Scientist: A lysine stands out on a helix of this target, a putative transcriptional regulator, its charge beside a patch of greasy side chains. We start from these sequences.

Target: MGSYFVYDQIKKEELIRSLTDQLTVLRTKAEVSQEQLALVIGISRQTYSTIETKKKQMSWQIYMALILYFNSNEKTKKLLHTIVEVPDGIKD

Nanobody binder: EVQLVESGGGLVQAGGSLRLSCAASGSSINVEVMGWYRQAPGKQRVVVASILSSGTSSYSNSVKGRFTISRDNAKNTVYLQMNSLKPEDTAVYYCWLFDRSDNVYWGQGTQVTVSS

Predicted complex (target, then binder):
């Protein structure tokens, strides 16, 4: 089941892991700091740092916000689709 | 135009090491991001590692701690040092790159086979 970003927990964890593994490269390519990106997606810098350093797994809501951000950013859109498994329905 | 030339693949016993190299050439090329992905027969391609010109790097969880990506910006060359190899690492390894205009280029692939 993949309609409207509906996934079972196993698939969500796979998608989250795929993005998490590449966060440092994607954020650096976007030329934003951890503080700047955290502000854009509506979380604290500390929370973002724990996600990027893999101390805590991001929520699905944070995942979707980050996918939206990187897919809407022309500096990172092509890279995102190359190095991260993106959900069905996300187009470059 | 831009050509990617991979080398360093081969057959190795489990626990062994290999070092892959991939050189990018072409007039006036500016390489922003380089990396590696791999594809085993019948499986989806998996991005293994990526590296920016600054040296900032990212790894898939399956290779972290065993593989090291590095680059030589002057030579537009990316390396993948693969240690503690496992049969599960058997795949064709492809290098890829993004230039400053976000054009993507792919290498032809080099076979890595890890015997048990």
């Amino acid at each position: 089941m993949g309609s409207y970003f509906v996934y079972d927990q196993i698939k969500k964890e796979e998608l989250i892991r795929s993005l998490t593994d590449q966060l440092t490269v994607l954020r650096t390519k976007a030329e934003v700091s951890q503080e700047q990106l955290a502000l854009v997606i509506g979380i604290s810098r500390q929370t973002y740092s724990t996600i990027e350093t893999k101390k805590k797994q991001m929520s699905w809501q944070i995942y979707m916000a980050l996918i939206l951000y990187f897919n809407s950013n022309e500096k990172t859109k092509k890279l995102l689709h190359t190095i991260v498994e993106v959900p069905d329905g996300i187009k470059d | 135009e831009v050509q990617l030339v991979e080398s360093g693949g081969g057959l190795v016993q489990a626990g062994g090491s290999l070092r892959l190299s991939c050189a990018a050439s072409g007039s006036s090329i500016n390489v922003e991001v380089m990396g590696w992905y791999r594809q085993a027969p019948g499986k989806q391609r998996v991005v293994v590692a990526s590296i920016l010109s600054s040296g900032t790097s990212s790894y898939s969880n399956s290779v972290k701690g065993r593989f090291t990506i590095s680059r030589d910006n002057a030579k537009n060359t990316v390396y993948l040092q693969m240690n503690s190899l496992k049969p599960e690492d058997t795949a064709v390894y492809y290098c890829w790159l993004f230039d400053r205009s976000d054009n993507v280029y792919w290498g032809q692939g080099t076979q890595v086979t890890v015997s048990s």

Colleague: That lysine is K29. The target's site is mostly helical, with D21, Q22, T24, V25, T28 and K29 on one stretch and K78, L79, T82 and I83 on another. Numbering is sequential along each chain, so it follows no antibody scheme. Every structure and outcome here is a model prediction, not a measurement.

Scientist: The template is the best design so far, initially the starting binder. Is E32Q in its CDR1 stronger, weaker or unchanged?

Colleague: Weaker, by prediction. E32 rests against the target's K29, while the glutamine design finds no reliable pose. The side chains are similar in size, which suggests the lost negative charge matters.

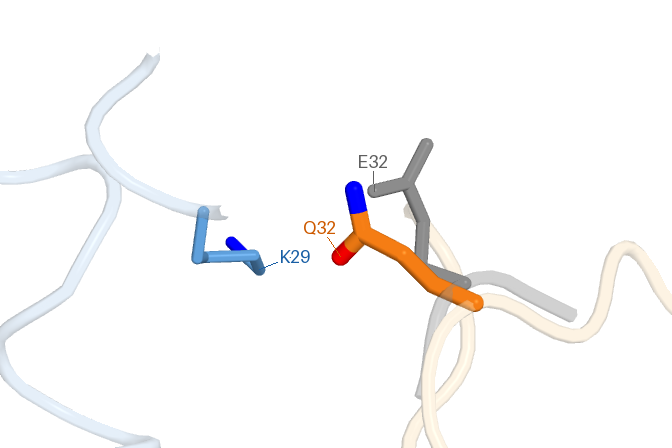
E32Q near the target's K29, with the old side chain gray, the new one orange and target residues blue. Dashes in these pictures mark polar contacts in a single prediction; the text goes by what most predictions agree on, which may be fewer bonds.

Scientist: Would E32D bind less well than the template?

Colleague: No, it is predicted to bind better. Where glutamate only leans on the target's K29, aspartate forms a salt bridge. One carbon less apparently places the charge more favorably. D32 joins the template.

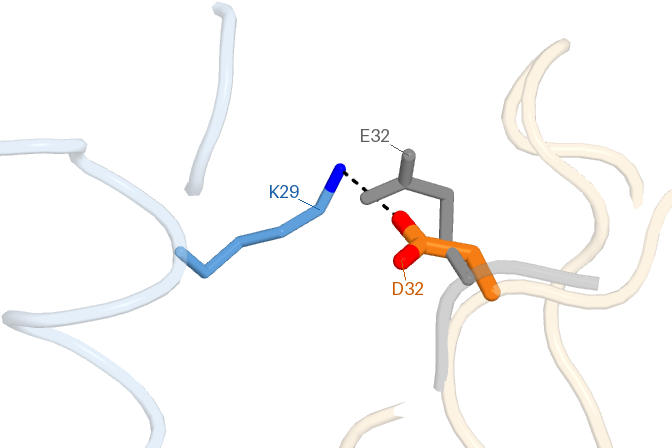
E32D with the target's K29.

Scientist: Does T56G in CDR2 weaken or strengthen the grip?

Colleague: It greatly weakens the predicted grip. T56 only grazes the target's T24, V25 and T28, yet glycine leaves no convincing pose. Such light contacts hardly explain that; perhaps glycine makes the loop too flexible.

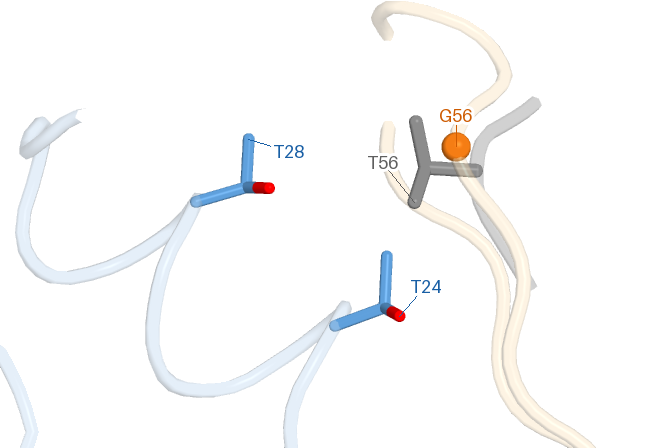
T56G with the target's T24 and T28.

Scientist: Where does D102E in CDR3 fall: stronger, weaker or unchanged?

Colleague: Essentially unchanged in the prediction. D102 hydrogen-bonds through its backbone to the target's K78, whereas glutamate lies against that lysine and forms a salt bridge. Other contacts shift, and the binder's R100 comes near the target's K29, a like charge that may offset the gain. D102 stays.

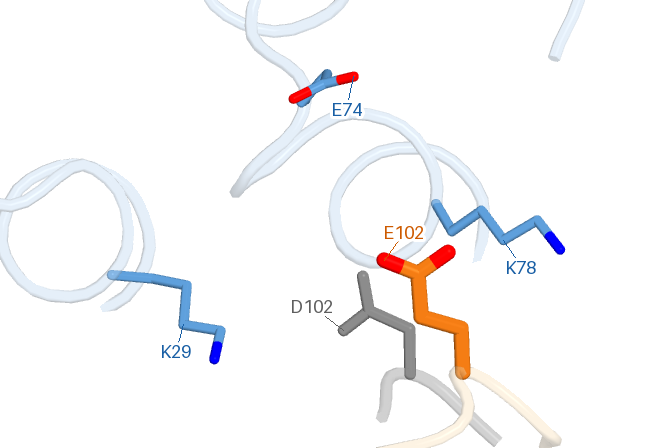
D102E with the target's K29, E74 and K78.

Scientist: Would V33L in CDR1 bind less well?

Colleague: Yes, predicted binding is far worse. V33 nestles against the target's K29 and L79, and the leucine design cannot be placed with confidence. Both residues are hydrophobic, so the trouble is probably size or shape.

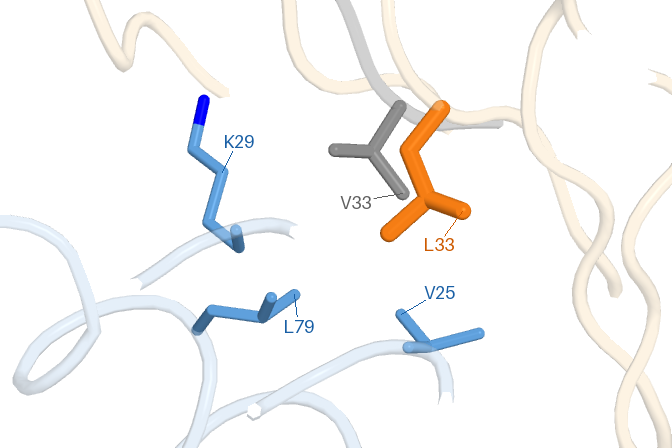
V33L with the target's V25, K29 and L79.

Scientist: Does S57Y in CDR2 loosen or tighten the hold?

Colleague: Neither, the computed hold is about the same. Serine brushes the target's V25, and tyrosine merely brushes T24 and V25. Despite small shifts nearby, the ring finds little surface to bury. S57 stays.

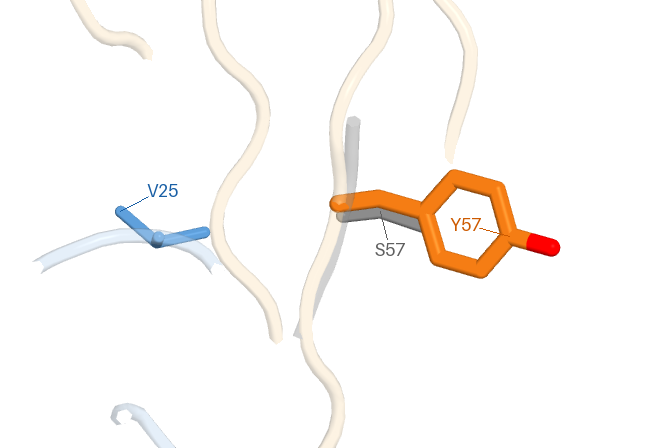
S57Y with the target's V25.

Scientist: Stronger, weaker or no change for S50R in CDR2?

Colleague: Much weaker, as modelled. S50 hydrogen-bonds to the target's Q22, and with arginine no dependable pose emerges. A long, positive side chain may not fit where serine does.

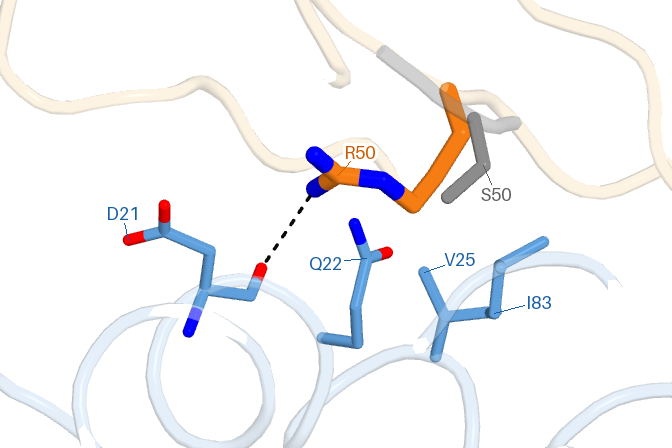
S50R with the target's D21, Q22, V25 and I83.

Scientist: Would S50D bind less well than the template?

Colleague: No, it is expected to bind better. Aspartate keeps the hydrogen bond to the target's Q22 and also reaches I83. It seems short enough to fit while touching both stretches of the site. D50 is carried forward.

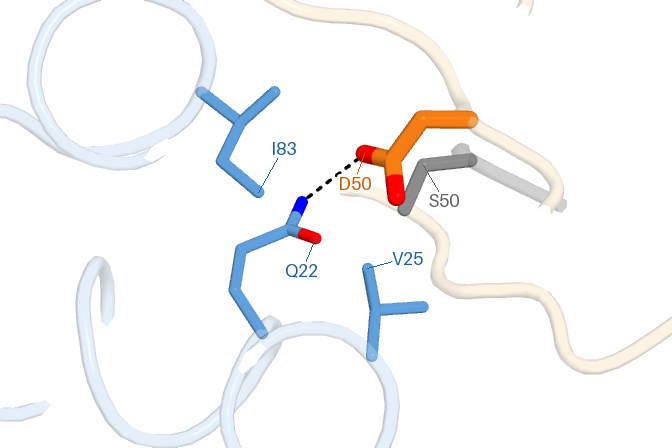
S50D with the target's Q22, V25 and I83.

Scientist: Does V33M weaken or strengthen the grip?

Colleague: It weakens the predicted grip. In this template V33 contacts the target's L79. Methionine keeps that and adds V25, but the binder's F98 loses the target's T82. Taken with leucine, this suggests extra bulk here disturbs the fit.

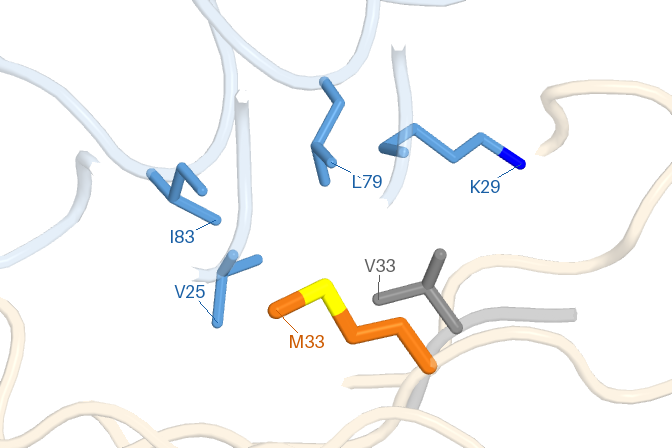
V33M with the target's V25, K29, L79 and I83.

Scientist: How would you class W96F in CDR3?

Colleague: As no real change in predicted binding. Tryptophan covers the target's L79, T82 and I83, and phenylalanine keeps the latter two. The binder's framework Y37 also loses its contact with T82, including a hydrogen bond to that residue's backbone. The smaller ring seems sufficient, but W96 stays.

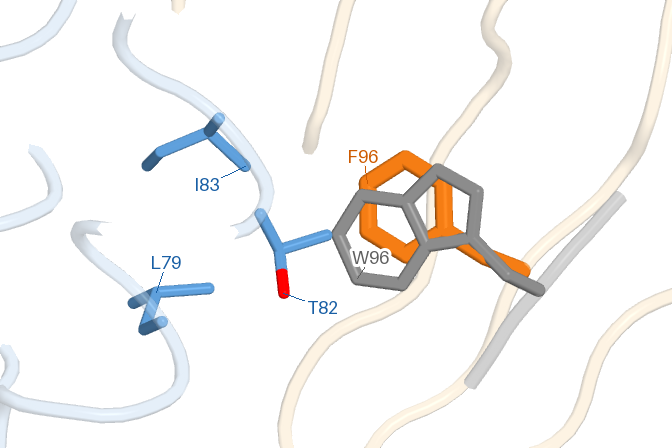
W96F with the target's L79, T82 and I83.

Scientist: Would D32I bind less well?

Colleague: Yes, far less well by prediction. Isoleucine still touches the target's K29 but cannot make aspartate's salt bridge, and the binder's Y37 stops resting against the target's T82. As with glutamine, removing the charge appears costly.

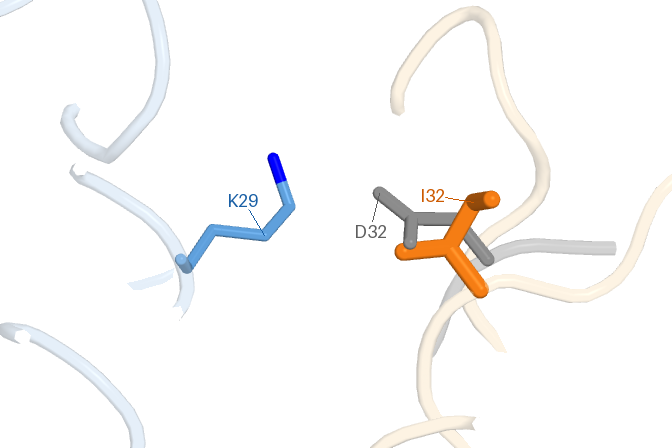
D32I with the target's K29.

Scientist: Does S58A in CDR2 loosen or tighten the hold?

Colleague: It tightens the modelled hold. Serine lies against the target's Q22 and V25 and hydrogen-bonds to the backbone of D21. Alanine gives up the bond and keeps the packing. Burying a hydroxyl means stripping away its water, and this bond may not repay that cost. A58 enters the template.

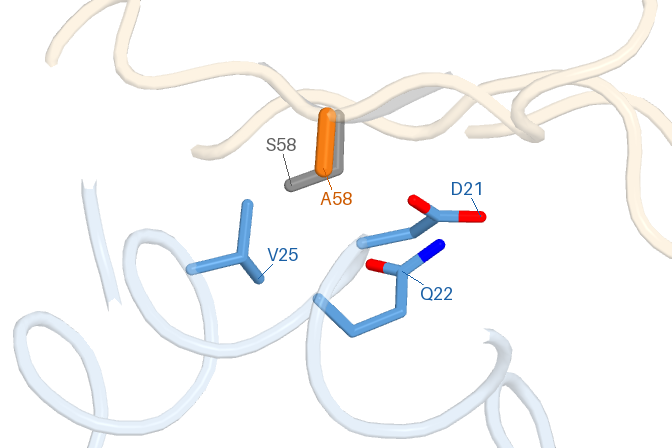
S58A with the target's D21, Q22 and V25.

Scientist: Is A58I stronger, weaker or unchanged?

Colleague: Far weaker in the prediction. Alanine sits against the target's Q22 and V25, while isoleucine yields no trustworthy pose. There is probably too little room for a larger, branched side chain.

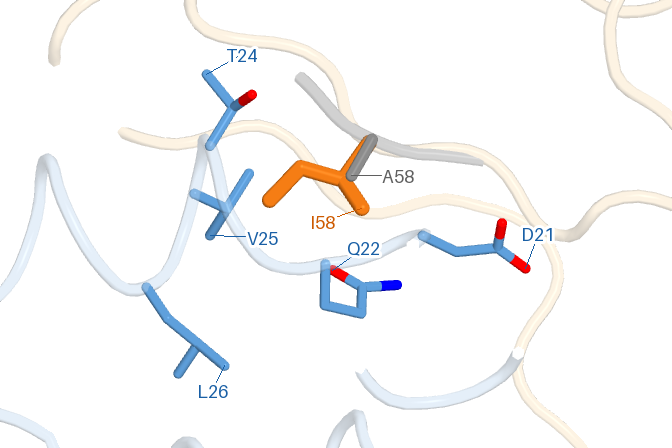
A58I laid onto the earlier design's pose, with the target's D21, Q22, T24, V25 and L26.

Scientist: Would F98D in CDR3 bind less well than the template?

Colleague: Yes, computed binding is much worse. Phenylalanine lies across the target's K78, L79 and T82. Aspartate trades those contacts for a salt bridge with K29, which apparently cannot replace the hydrophobic cover.

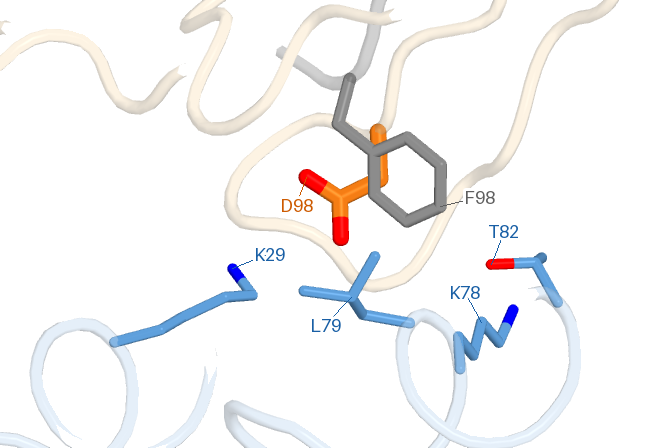
F98D with the target's K29, K78, L79 and T82.

Scientist: Does F98W weaken or strengthen the grip?

Colleague: It weakens the expected grip. Tryptophan keeps phenylalanine's contacts with the target's K78 and L79 but loses T82. The larger ring may sit awkwardly here.

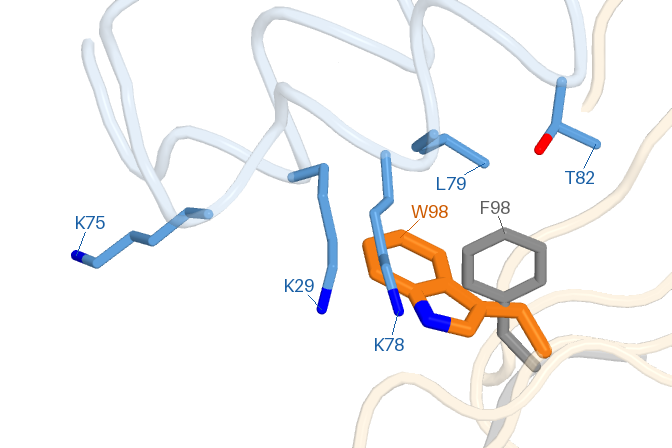
F98W with the target's K29, K75, K78, L79 and T82.

Scientist: And F98L: stronger, weaker or no change?

Colleague: Stronger, by prediction. Leucine also keeps the target's K78 and L79 and loses T82, so that loss alone cannot explain tryptophan's result. The binder's V104 gains contact with K78, while its Y37, N61 and W96 each shed a contact. Contacts don't settle this, though a smaller hydrophobic side chain may seat more easily. L98 joins the template.

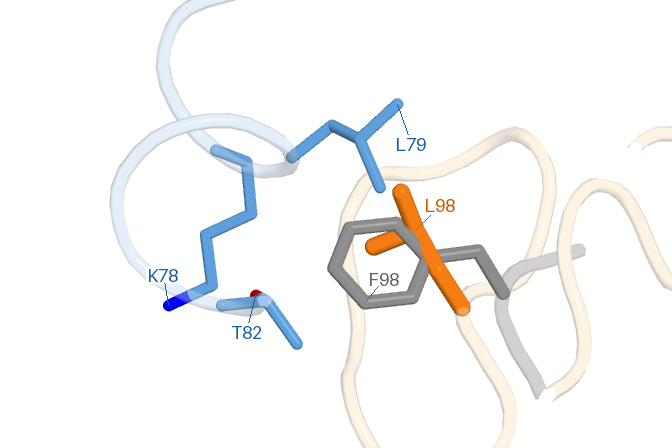
F98L with the target's K78, L79 and T82.

Scientist: Would L52Q in CDR2 bind less well?

Colleague: Yes, it is predicted to bind far less well. Leucine spans the target's V25, T28 and K29. Glutamine still touches V25 and hydrogen-bonds to its backbone and to T28, but loses K29. The binder's T56 also comes away from the target's T24 and T28, and D50 from I83. The new bonds seem a poor exchange for that packing.

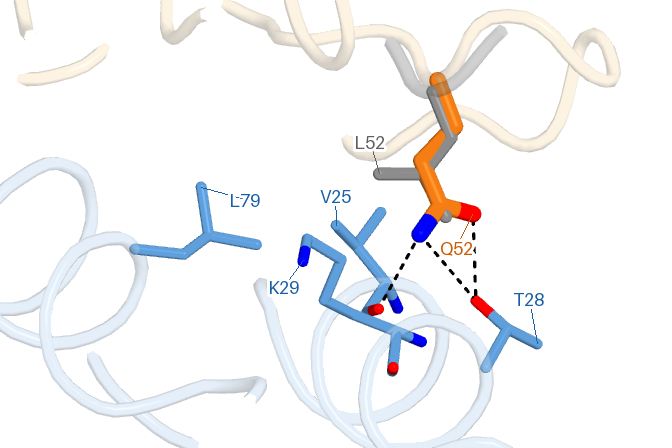
L52Q with the target's V25, T28, K29 and L79.

Scientist: Does Y59R in CDR2 loosen or tighten the hold?

Colleague: Neither, the predicted hold is essentially unchanged. Both side chains only skim the target's D21, and arginine forms no salt bridge with it. Y59 stays.

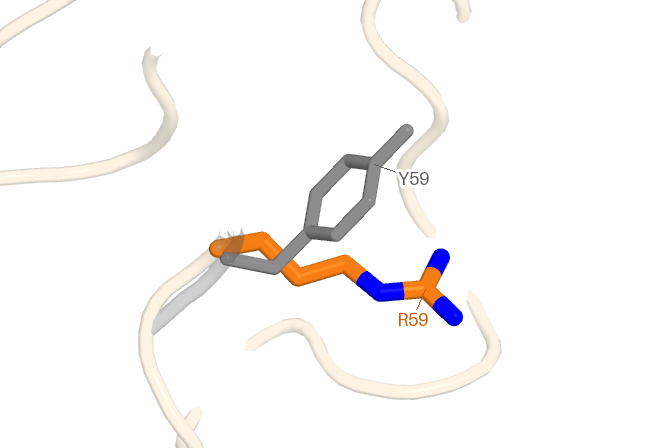
Y59R, with no target residue close enough to be drawn.

Scientist: Is D50H stronger, weaker or unchanged?

Colleague: Much weaker, as computed. Histidine keeps aspartate's contact with the target's I83 but loses the hydrogen bond to Q22. Serine and aspartate both make that bond, suggesting this position suits a small polar partner for Q22.

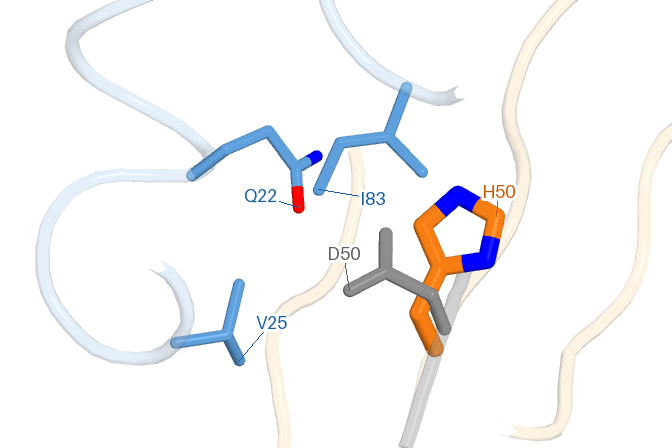
D50H with the target's Q22, V25 and I83.

Scientist: Which design is best overall?

Colleague: E32D/S50D/S58A/F98L, which has a confidently modelled interface and is predicted to bind far better than the start.

Its sequence is: EVQLVESGGGLVQAGGSLRLSCAASGSSINVDVMGWYRQAPGKQRVVVADILSSGTSAYSNSVKGRFTISRDNAKNTVYLQMNSLKPEDTAVYYCWLLDRSDNVYWGQGTQVTVSS

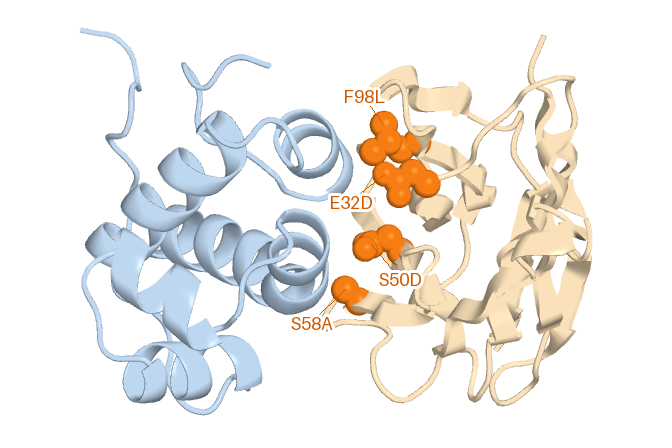
The whole final complex, target pale blue and binder pale orange, with side chains that differ from the start as orange spheres.

Scientist: So what does this target want from a binder?

Colleague: The predictions favor two short acidic side chains: aspartate at binder position 32 for a salt bridge with the target's K29, and at 50 for a hydrogen bond with Q22. Around them they favor closely fitted hydrophobic residues: the binder's V33 against the target's L79, L52 across V25, T28 and K29, A58 against Q22 and V25, and L98 on K78 and L79. Threonine is preferred to glycine at 56, and either tryptophan or phenylalanine at 96 serves to cover the target's T82 and I83. Binder positions 57, 59 and 102 tolerate the changes tried without gaining from them.

The predictions argue against neutralizing binder position 32, adding bulk at 33, 58 or 98, and placing arginine or histidine at 50. They also disfavor trading hydrophobic packing at 52 or 98 for polar contacts, even when a new hydrogen bond or salt bridge forms.